A tryptophan sat on a loop at the rim of the site, beside a hydrophobic sheet with an exposed edge strand. It belonged to the target, an AsnC family transcriptional regulator from Nitrosopumilales, possibly a single domain of the full protein.

Target sequence: MAFVLLGCGDEVINEVVSELKTIDSVKEYVRLNSNWKIIIKLEGDIEQIREIIRWKIRKMENIESTLTLIEYMD

Starting minibinder, 84 residues: MLELASSEFTIKTALRYIREIEGPIRNAIREARRARKGKPIHVRFTFFLIDENGRLVRLEVEIDSRDGKPIDIDAIIRKLEENQ

Predicted starting complex, target first:
Amino acid sequence: MAFVLLGCGDEVINEVVSELKTIDSVKEYVRLNSNWKIIIKLEGDIEQIREIIRWKIRKMENIESTLTLIEYMD
Amino acid sequence: MLELASSEFTIKTALRYIREIEGPIRNAIREARRARKGKPIHVRFTFFLIDENGRLVRLEVEIDSRDGKPIDIDAIIRKLEENQ
């Protein structure tokens, strides 16, 4: 399971959300208040999650910054 | 209303992790900015913590900033608390 906090501009929030919806591993997203930060939760195989974050999420033109927390439970 | 229930769980979990590791996060961001002034930031580290059920959690933390301005941790924590 992973959590990703996304930094992006207010004007591109809808575009970012639209792209996130195309990613099956993204199980939920929350738009935070007036600062326009988005937090998402990803579930699935950890290596697949790493690939999605690295190659899809961080490649999004409209995302300026990310804070990623990948949870390994054992 | 539907999103509120899901939002509270996700926010609460993320906030708990960020609070546990805010010191390491701040240090990592500070060192990355110092080493690469004004350049894109990419930092990765691993942290171990015990969750509310007493289980060992390995947390992989990754911070990425295109313009060298990472997410403000204080602002994030304060904003997450306001949404609770």

All structures and outcomes here were computed rather than measured, so real binding may differ.

In the starting design, the binder's second strand paired with the target's edge strand from E64 to Y72, while its helices lay against target F3, L5, V30 and L67. Each mutant was made from the template, meaning the best design so far, and compared with it.

## Mutant 1: E60G, D64S, S65M

All three edits fell on the binder's pairing strand. E60 had a salt bridge to target R50 and a hydrogen bond to target Y72, D64 had a salt bridge to target R58, and S65 only grazed the target. The mutant was expected to be a weaker binder and was dropped. G60 and S64 kept their backbone pairing but lost those side-chain bonds, which probably outweighed M65's new packing on target S65.

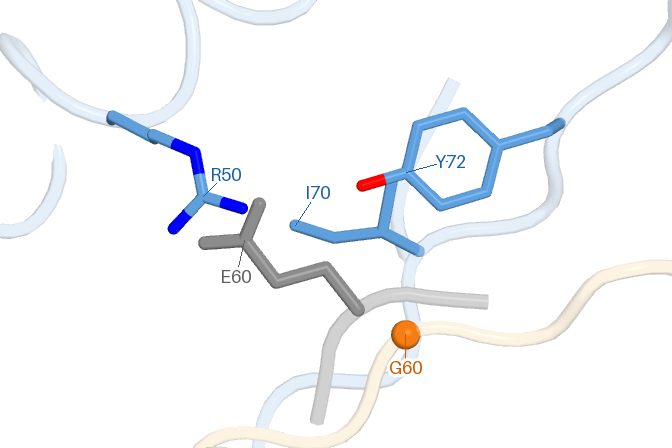
Binder edit E60G, with the old side chain in gray, the new residue in orange, and target R50, I70 and Y72 in blue. Throughout, dashed lines are the polar contacts of just the one model drawn; only those that persist from model to model count as bonds in the text.

## Mutant 2: M1S, S7R, E62I

Binder M1 had no lasting contact, and S7, on the first helix, brushed target E28 and V30. E62 paired with the backbone of target T68 and formed a salt bridge with target R58. A stronger binder was predicted, and this became the template. R7 packed on target V30, while I62 kept the pairing without the salt bridge. The added packing or isoleucine's preference for strands may have helped, though neither was tested alone.

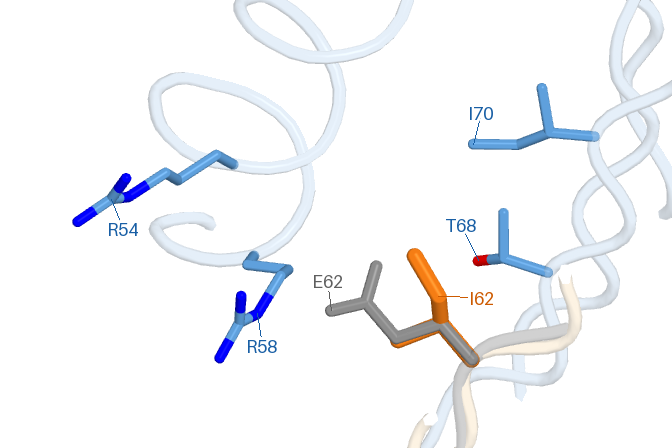
Binder edit E62I with target R54, R58, T68 and I70.

## Mutant 3: L2F, R58L

Binder L2 had no steady partner. Binder R58, on the pairing strand, held target Y72 through backbone bonding and packing, and formed a salt bridge with target D74. Predicted binding was about the same, so the template stayed. F2 found no partner, and L58 kept its hold on target Y72, suggesting that the lost salt bridge mattered little.

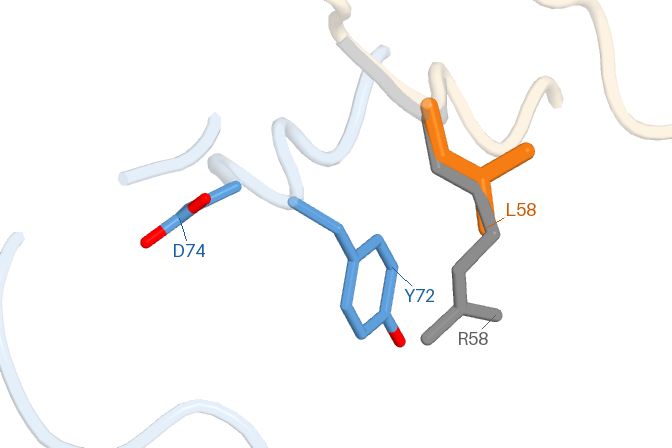
Binder edit R58L with target Y72 and D74.

## Mutant 4: F9E, E60Q

On the binder's first helix, F9 rested on target M1, while E60 on the strand engaged target R50, I70 and Y72. The mutant was expected to bind comparably and was not kept. E9 lost the helix contact, but Q60 hydrogen-bonded to target R50 and Y72. A neutral polar group with glutamate's reach could apparently stand in for the charge.

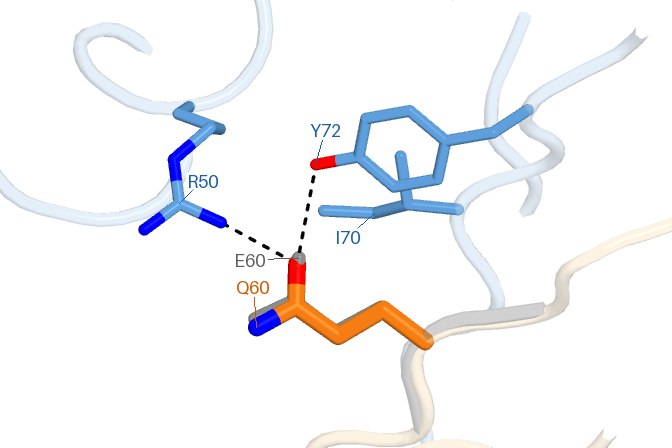
Binder edit E60Q with target R50, I70 and Y72.

## Mutant 5: V57I, I76M

Binder V57 skimmed target E71 and Y72, and I76, on the second helix, leaned on the loop tryptophan, target W36. Expected binding hardly moved, and the template stood. I57 remained peripheral. M76 reached target L5 and L67 as well as W36, but binder I18 lost target L67, so packing may simply have been redistributed.

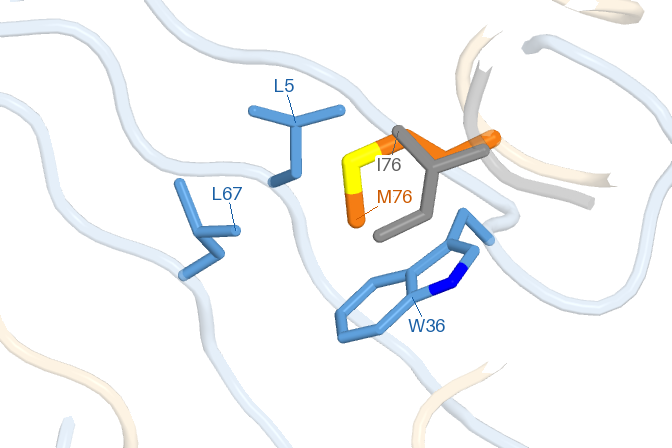
Binder edit I76M with target L5, W36 and L67.

## Mutant 6: R44V, R58I

Binder R44, on the first strand, sat near the like charge of target R50, and binder R58 contacted target Y72 and D74. This pair was expected to give a weaker binder and was discarded. V44 had no stable contact, and I58 held target Y72 much as leucine had. The contacts did not explain the decline, since a repulsion had gone and losing the salt bridge had been tolerated before.

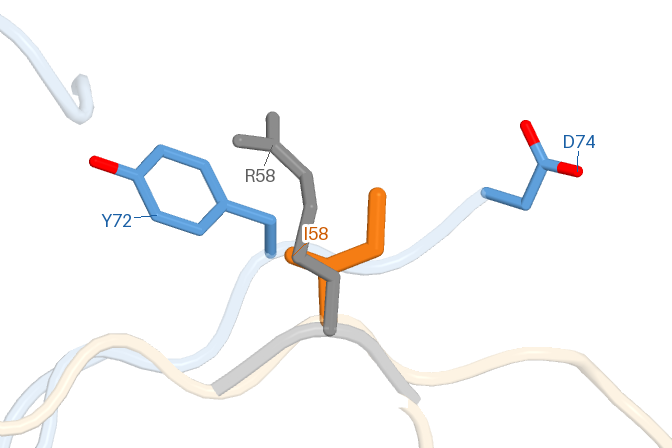
Binder edit R58I with target Y72 and D74.

## Mutant 7: L2W, F9D, N83Y

Binder L2 was free of the target, F9 touched target M1, and N83, at the end of the second helix, lay on target L32. The prediction was for a similar binder, leaving the template in place. W2 reached target K27, D9 lost contact, and Y83 added a hydrogen bond to the backbone of target N33. These peripheral changes may have been minor or may have cancelled out.

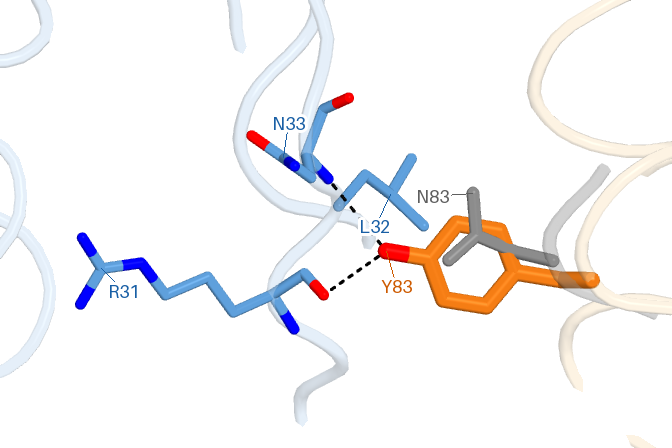
Binder edit N83Y with target R31, L32 and N33.

## Mutant 8: I71L, K79S

I71, in a binder loop, packed against target W36, and K79, on the second helix, against target S34. The mutant was expected to be a stronger binder, and both edits were carried forward. L71 stayed on the tryptophan, S79 lightly brushed the surrounding loop, and binder R66 exchanged a bond to the backbone of target R58 for packing on target E61. A smaller side chain at 79 may have accommodated the target loop better, but its effect could not be separated from that of L71.

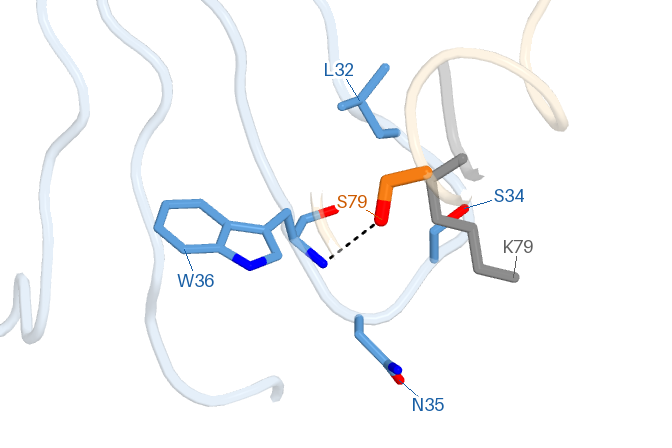
Binder edit K79S with target L32, S34, N35 and W36.

## Mutant 9: L59A, I76L

Binder L59, on the pairing strand, covered target L69, and I76 lay against target W36 and L67. A weaker binder was predicted, so neither edit survived. A59 no longer reached target L69, which binder I18 also lost, and L76 swapped target L67 for L5. Thinner cover over the edge strand's leucines was a likely cause.

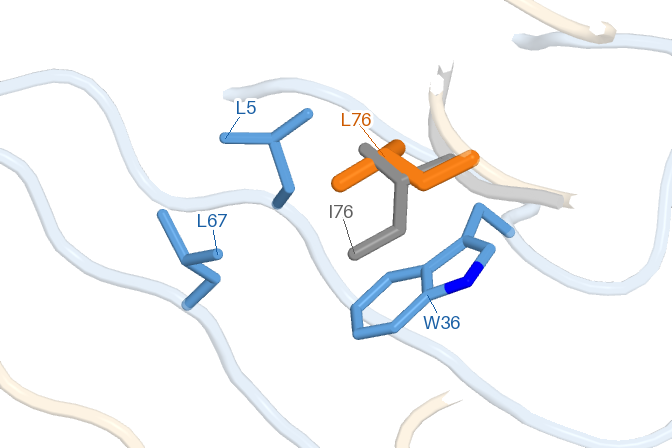
Binder edit I76L with target L5, W36 and L67.

## Mutant 10: L59R, D64P

Binder L59 rested on target L69, while D64 paired with the backbone of target T66 and formed a salt bridge with target R58. The mutant was expected to be a far weaker binder and was dropped. It could not be placed reliably on the target, so its contacts were unknown. Proline lacks the amide hydrogen used in strand pairing, and arginine would bring charge to a hydrophobic patch; either might have disrupted the interface.

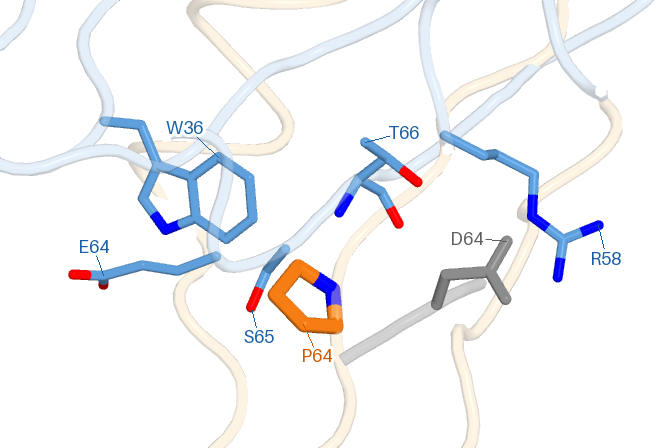
Binder edit D64P, laid onto the template's pose, with target W36, R58, E64, S65 and T66.

## Mutant 11: D51E, E60K, I62V

Binder D51, on the first strand, grazed target M73, E60 had its salt bridge to target R50, and I62 paired with target T68. Together the edits were predicted to make a much weaker binder, and the template was retained. K60 now faced target R50, and E51 lay near target E71, each beside a like charge. V62 kept the pairing, but binder R7 lost target E28 and V30. Repulsion probably contributed.

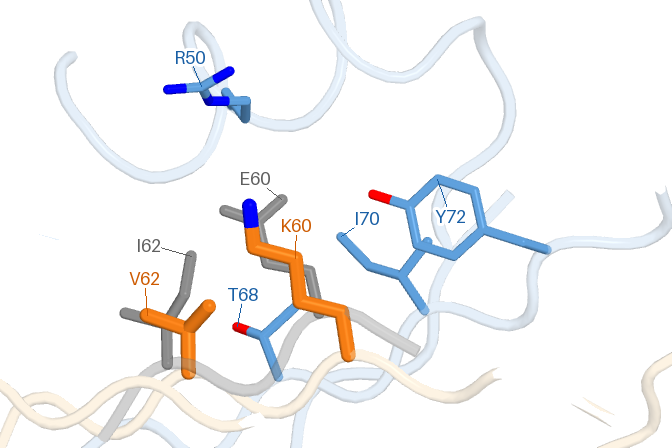
Binder edits E60K and I62V with target R50, T68, I70 and Y72.

## Mutant 12: Y17F, E60K

Y17, on the binder's first helix, packed on target L69 and E71 and hydrogen-bonded to the latter. Binder E60 bonded to target R50 and Y72. The expectation was a weaker binder, which was set aside. The pose shifted, F17 kept only target L69, and K60 lost glutamate's side-chain bonds. Losing polar anchors at either position could have been responsible.

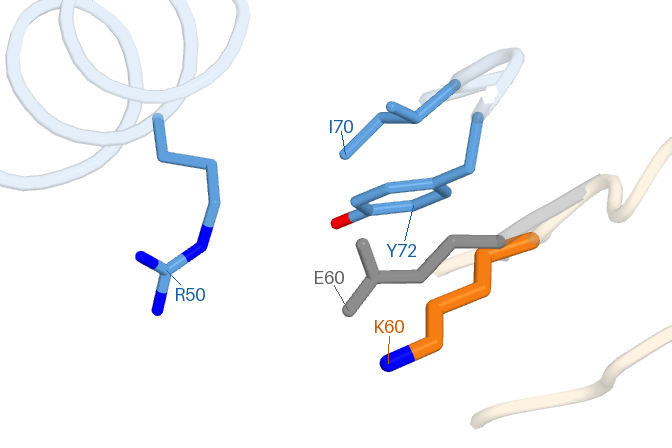
Binder edit E60K with target R50, I70 and Y72.

## Mutant 13: L2N, L56P

Binder L2 made no lasting contact, and L56, early in the pairing strand, only skimmed target Y72 and D74. This mutant was expected to be a stronger binder and became the template. Neither new residue steadily touched the target. Elsewhere, binder E60 gained packing on target I46, and L59 moved from target L69 to E71. These rearrangements offered no clear explanation.

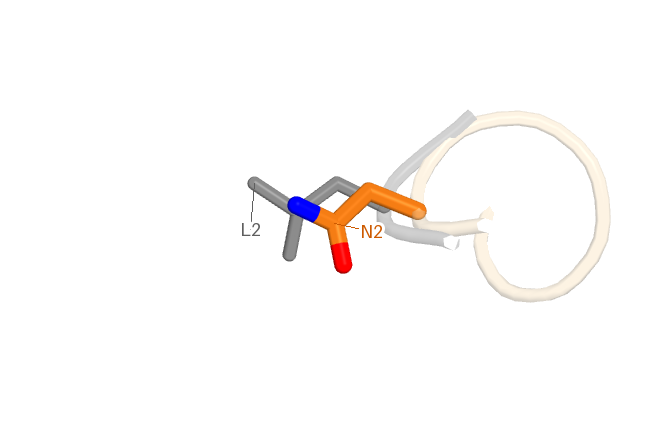
Binder edit L2N, with no target residue near enough to draw.

## Mutant 14: R7K, F9Y

Binder R7 packed on target V30 and hydrogen-bonded to target E28 and R31, while F9 by now had no steady partner. Predicted strength was essentially unchanged, as was the template. K7 held target E28 and V30 without the bond to R31, and Y9 stayed unengaged. Either long, basic side chain seemed adequate at position 7.

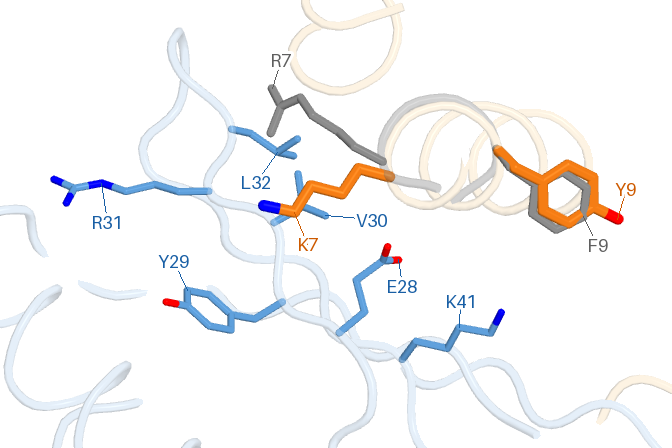
Binder edits R7K and F9Y with target E28, Y29, V30, R31, L32 and K41.

## Mutant 15: I11Y, I62L

I11, on the binder's first helix, sat on target V30 and L32, and I62 paired with target T68. The result was modelled as a weaker binder and was not kept. Y11 additionally reached target I39, and L62 packed on target T68, but binder I18 lost target L5 and I25 lost target L67. The bulky ring may have disturbed the helix's fit, or leucine may have suited the strand less well.

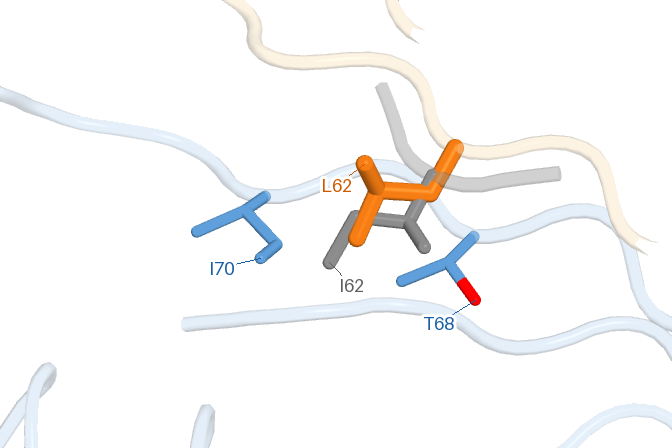
Binder edit I62L with target T68 and I70.

## Mutant 16: E60D, R66L, A75N

Binder E60 touched target I46, R50, I70 and Y72. R66 paired with target E64 and sent its side chain to the backbone of target R58 and I63, and A75 grazed target W36. A weaker binder was expected, and the template stayed. The shorter D60 kept the salt bridge but lost packing on target I46 and I70. L66 retained only target E64, and N75 met target N35. Reduced reach at 60 and lost hydrogen bonds at 66 were both plausible causes.

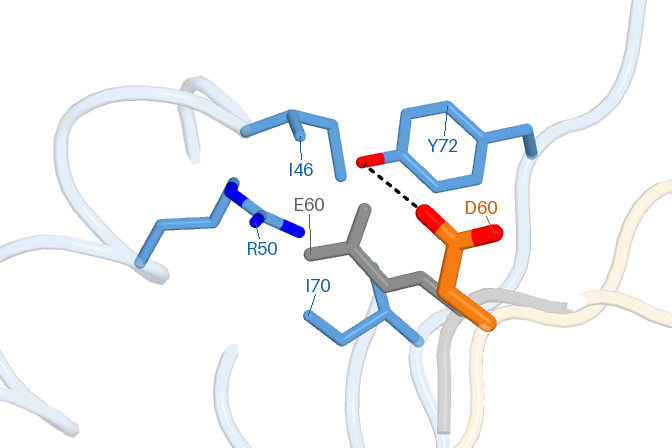
Binder edit E60D with target I46, R50, I70 and Y72.

## Mutant 17: R7N, I63L, I76H

Binder R7 engaged target E28, V30 and R31, I63 packed on target L67, and I76 on target W36 and L67. The mutant was expected to be a weaker binder and was discarded. In a shifted pose, L63 gained target W36, but N7 lost contact and H76 merely brushed target N33. Both helices had probably lost useful footholds.

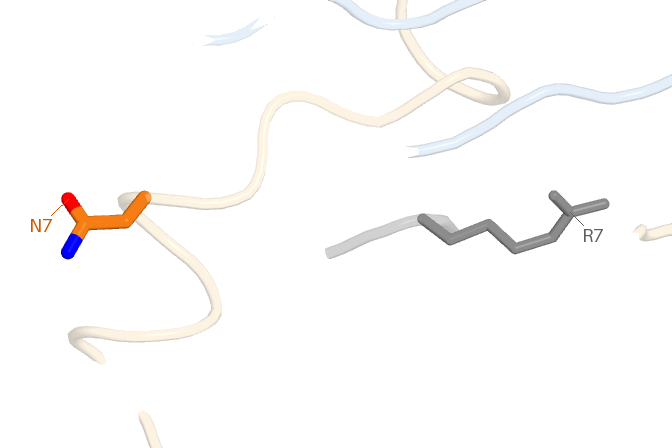
Binder edit R7N, with the template laid onto the new pose and no target residue near enough to draw.

## The resulting design

Mutant 13 was the best overall and was expected to be a far stronger binder than the start, with a confidently predicted interface. It carried M1S, L2N, S7R, L56P, E62I, I71L and K79S.

Final sequence: SNELASREFTIKTALRYIREIEGPIRNAIREARRARKGKPIHVRFTFFLIDENGRPVRLEVIIDSRDGKPLDIDAIIRSLEENQ

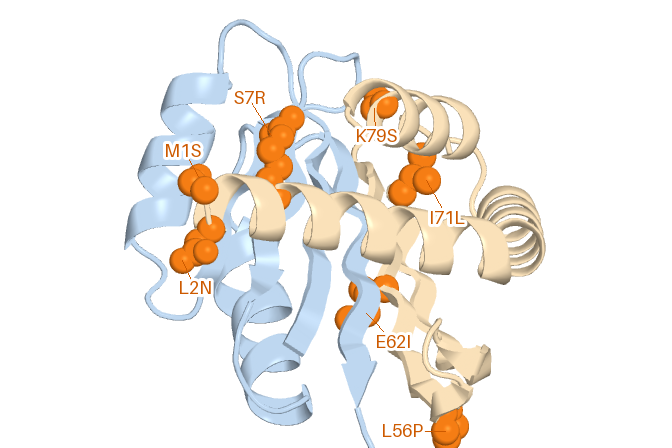
The final complex, with the target in pale blue, the binder in pale orange, and side chains that differ from the start as orange spheres.

## What the target wanted

The predictions favored a binder strand paired with the target's edge through positions 58, 60, 62, 64 and 66. Binder position 60 suited glutamate or glutamine, both long enough and polar enough to bond with target R50. The best design also had isoleucine at 62, aspartate at 64 facing target R58, and arginine at 66 reaching the target's backbone.

Across the sheet, they favored hydrophobic side chains at binder 11, 18, 59, 63, 71 and 76, covering the surface around target L5, V30, W36, L67 and L69. These went with a long, basic residue at binder 7, tyrosine at 17 bonding to target E71, and a small residue at 79 beside the tryptophan. Binder positions 2 and 9 tolerated varied chemistry.

The predictions disfavored designs with lysine or a short residue at binder 60, proline at 64, alanine or arginine at 59, or edits that loosened the helices from the sheet. Because every mutant combined edits, each single-position preference remained an inference.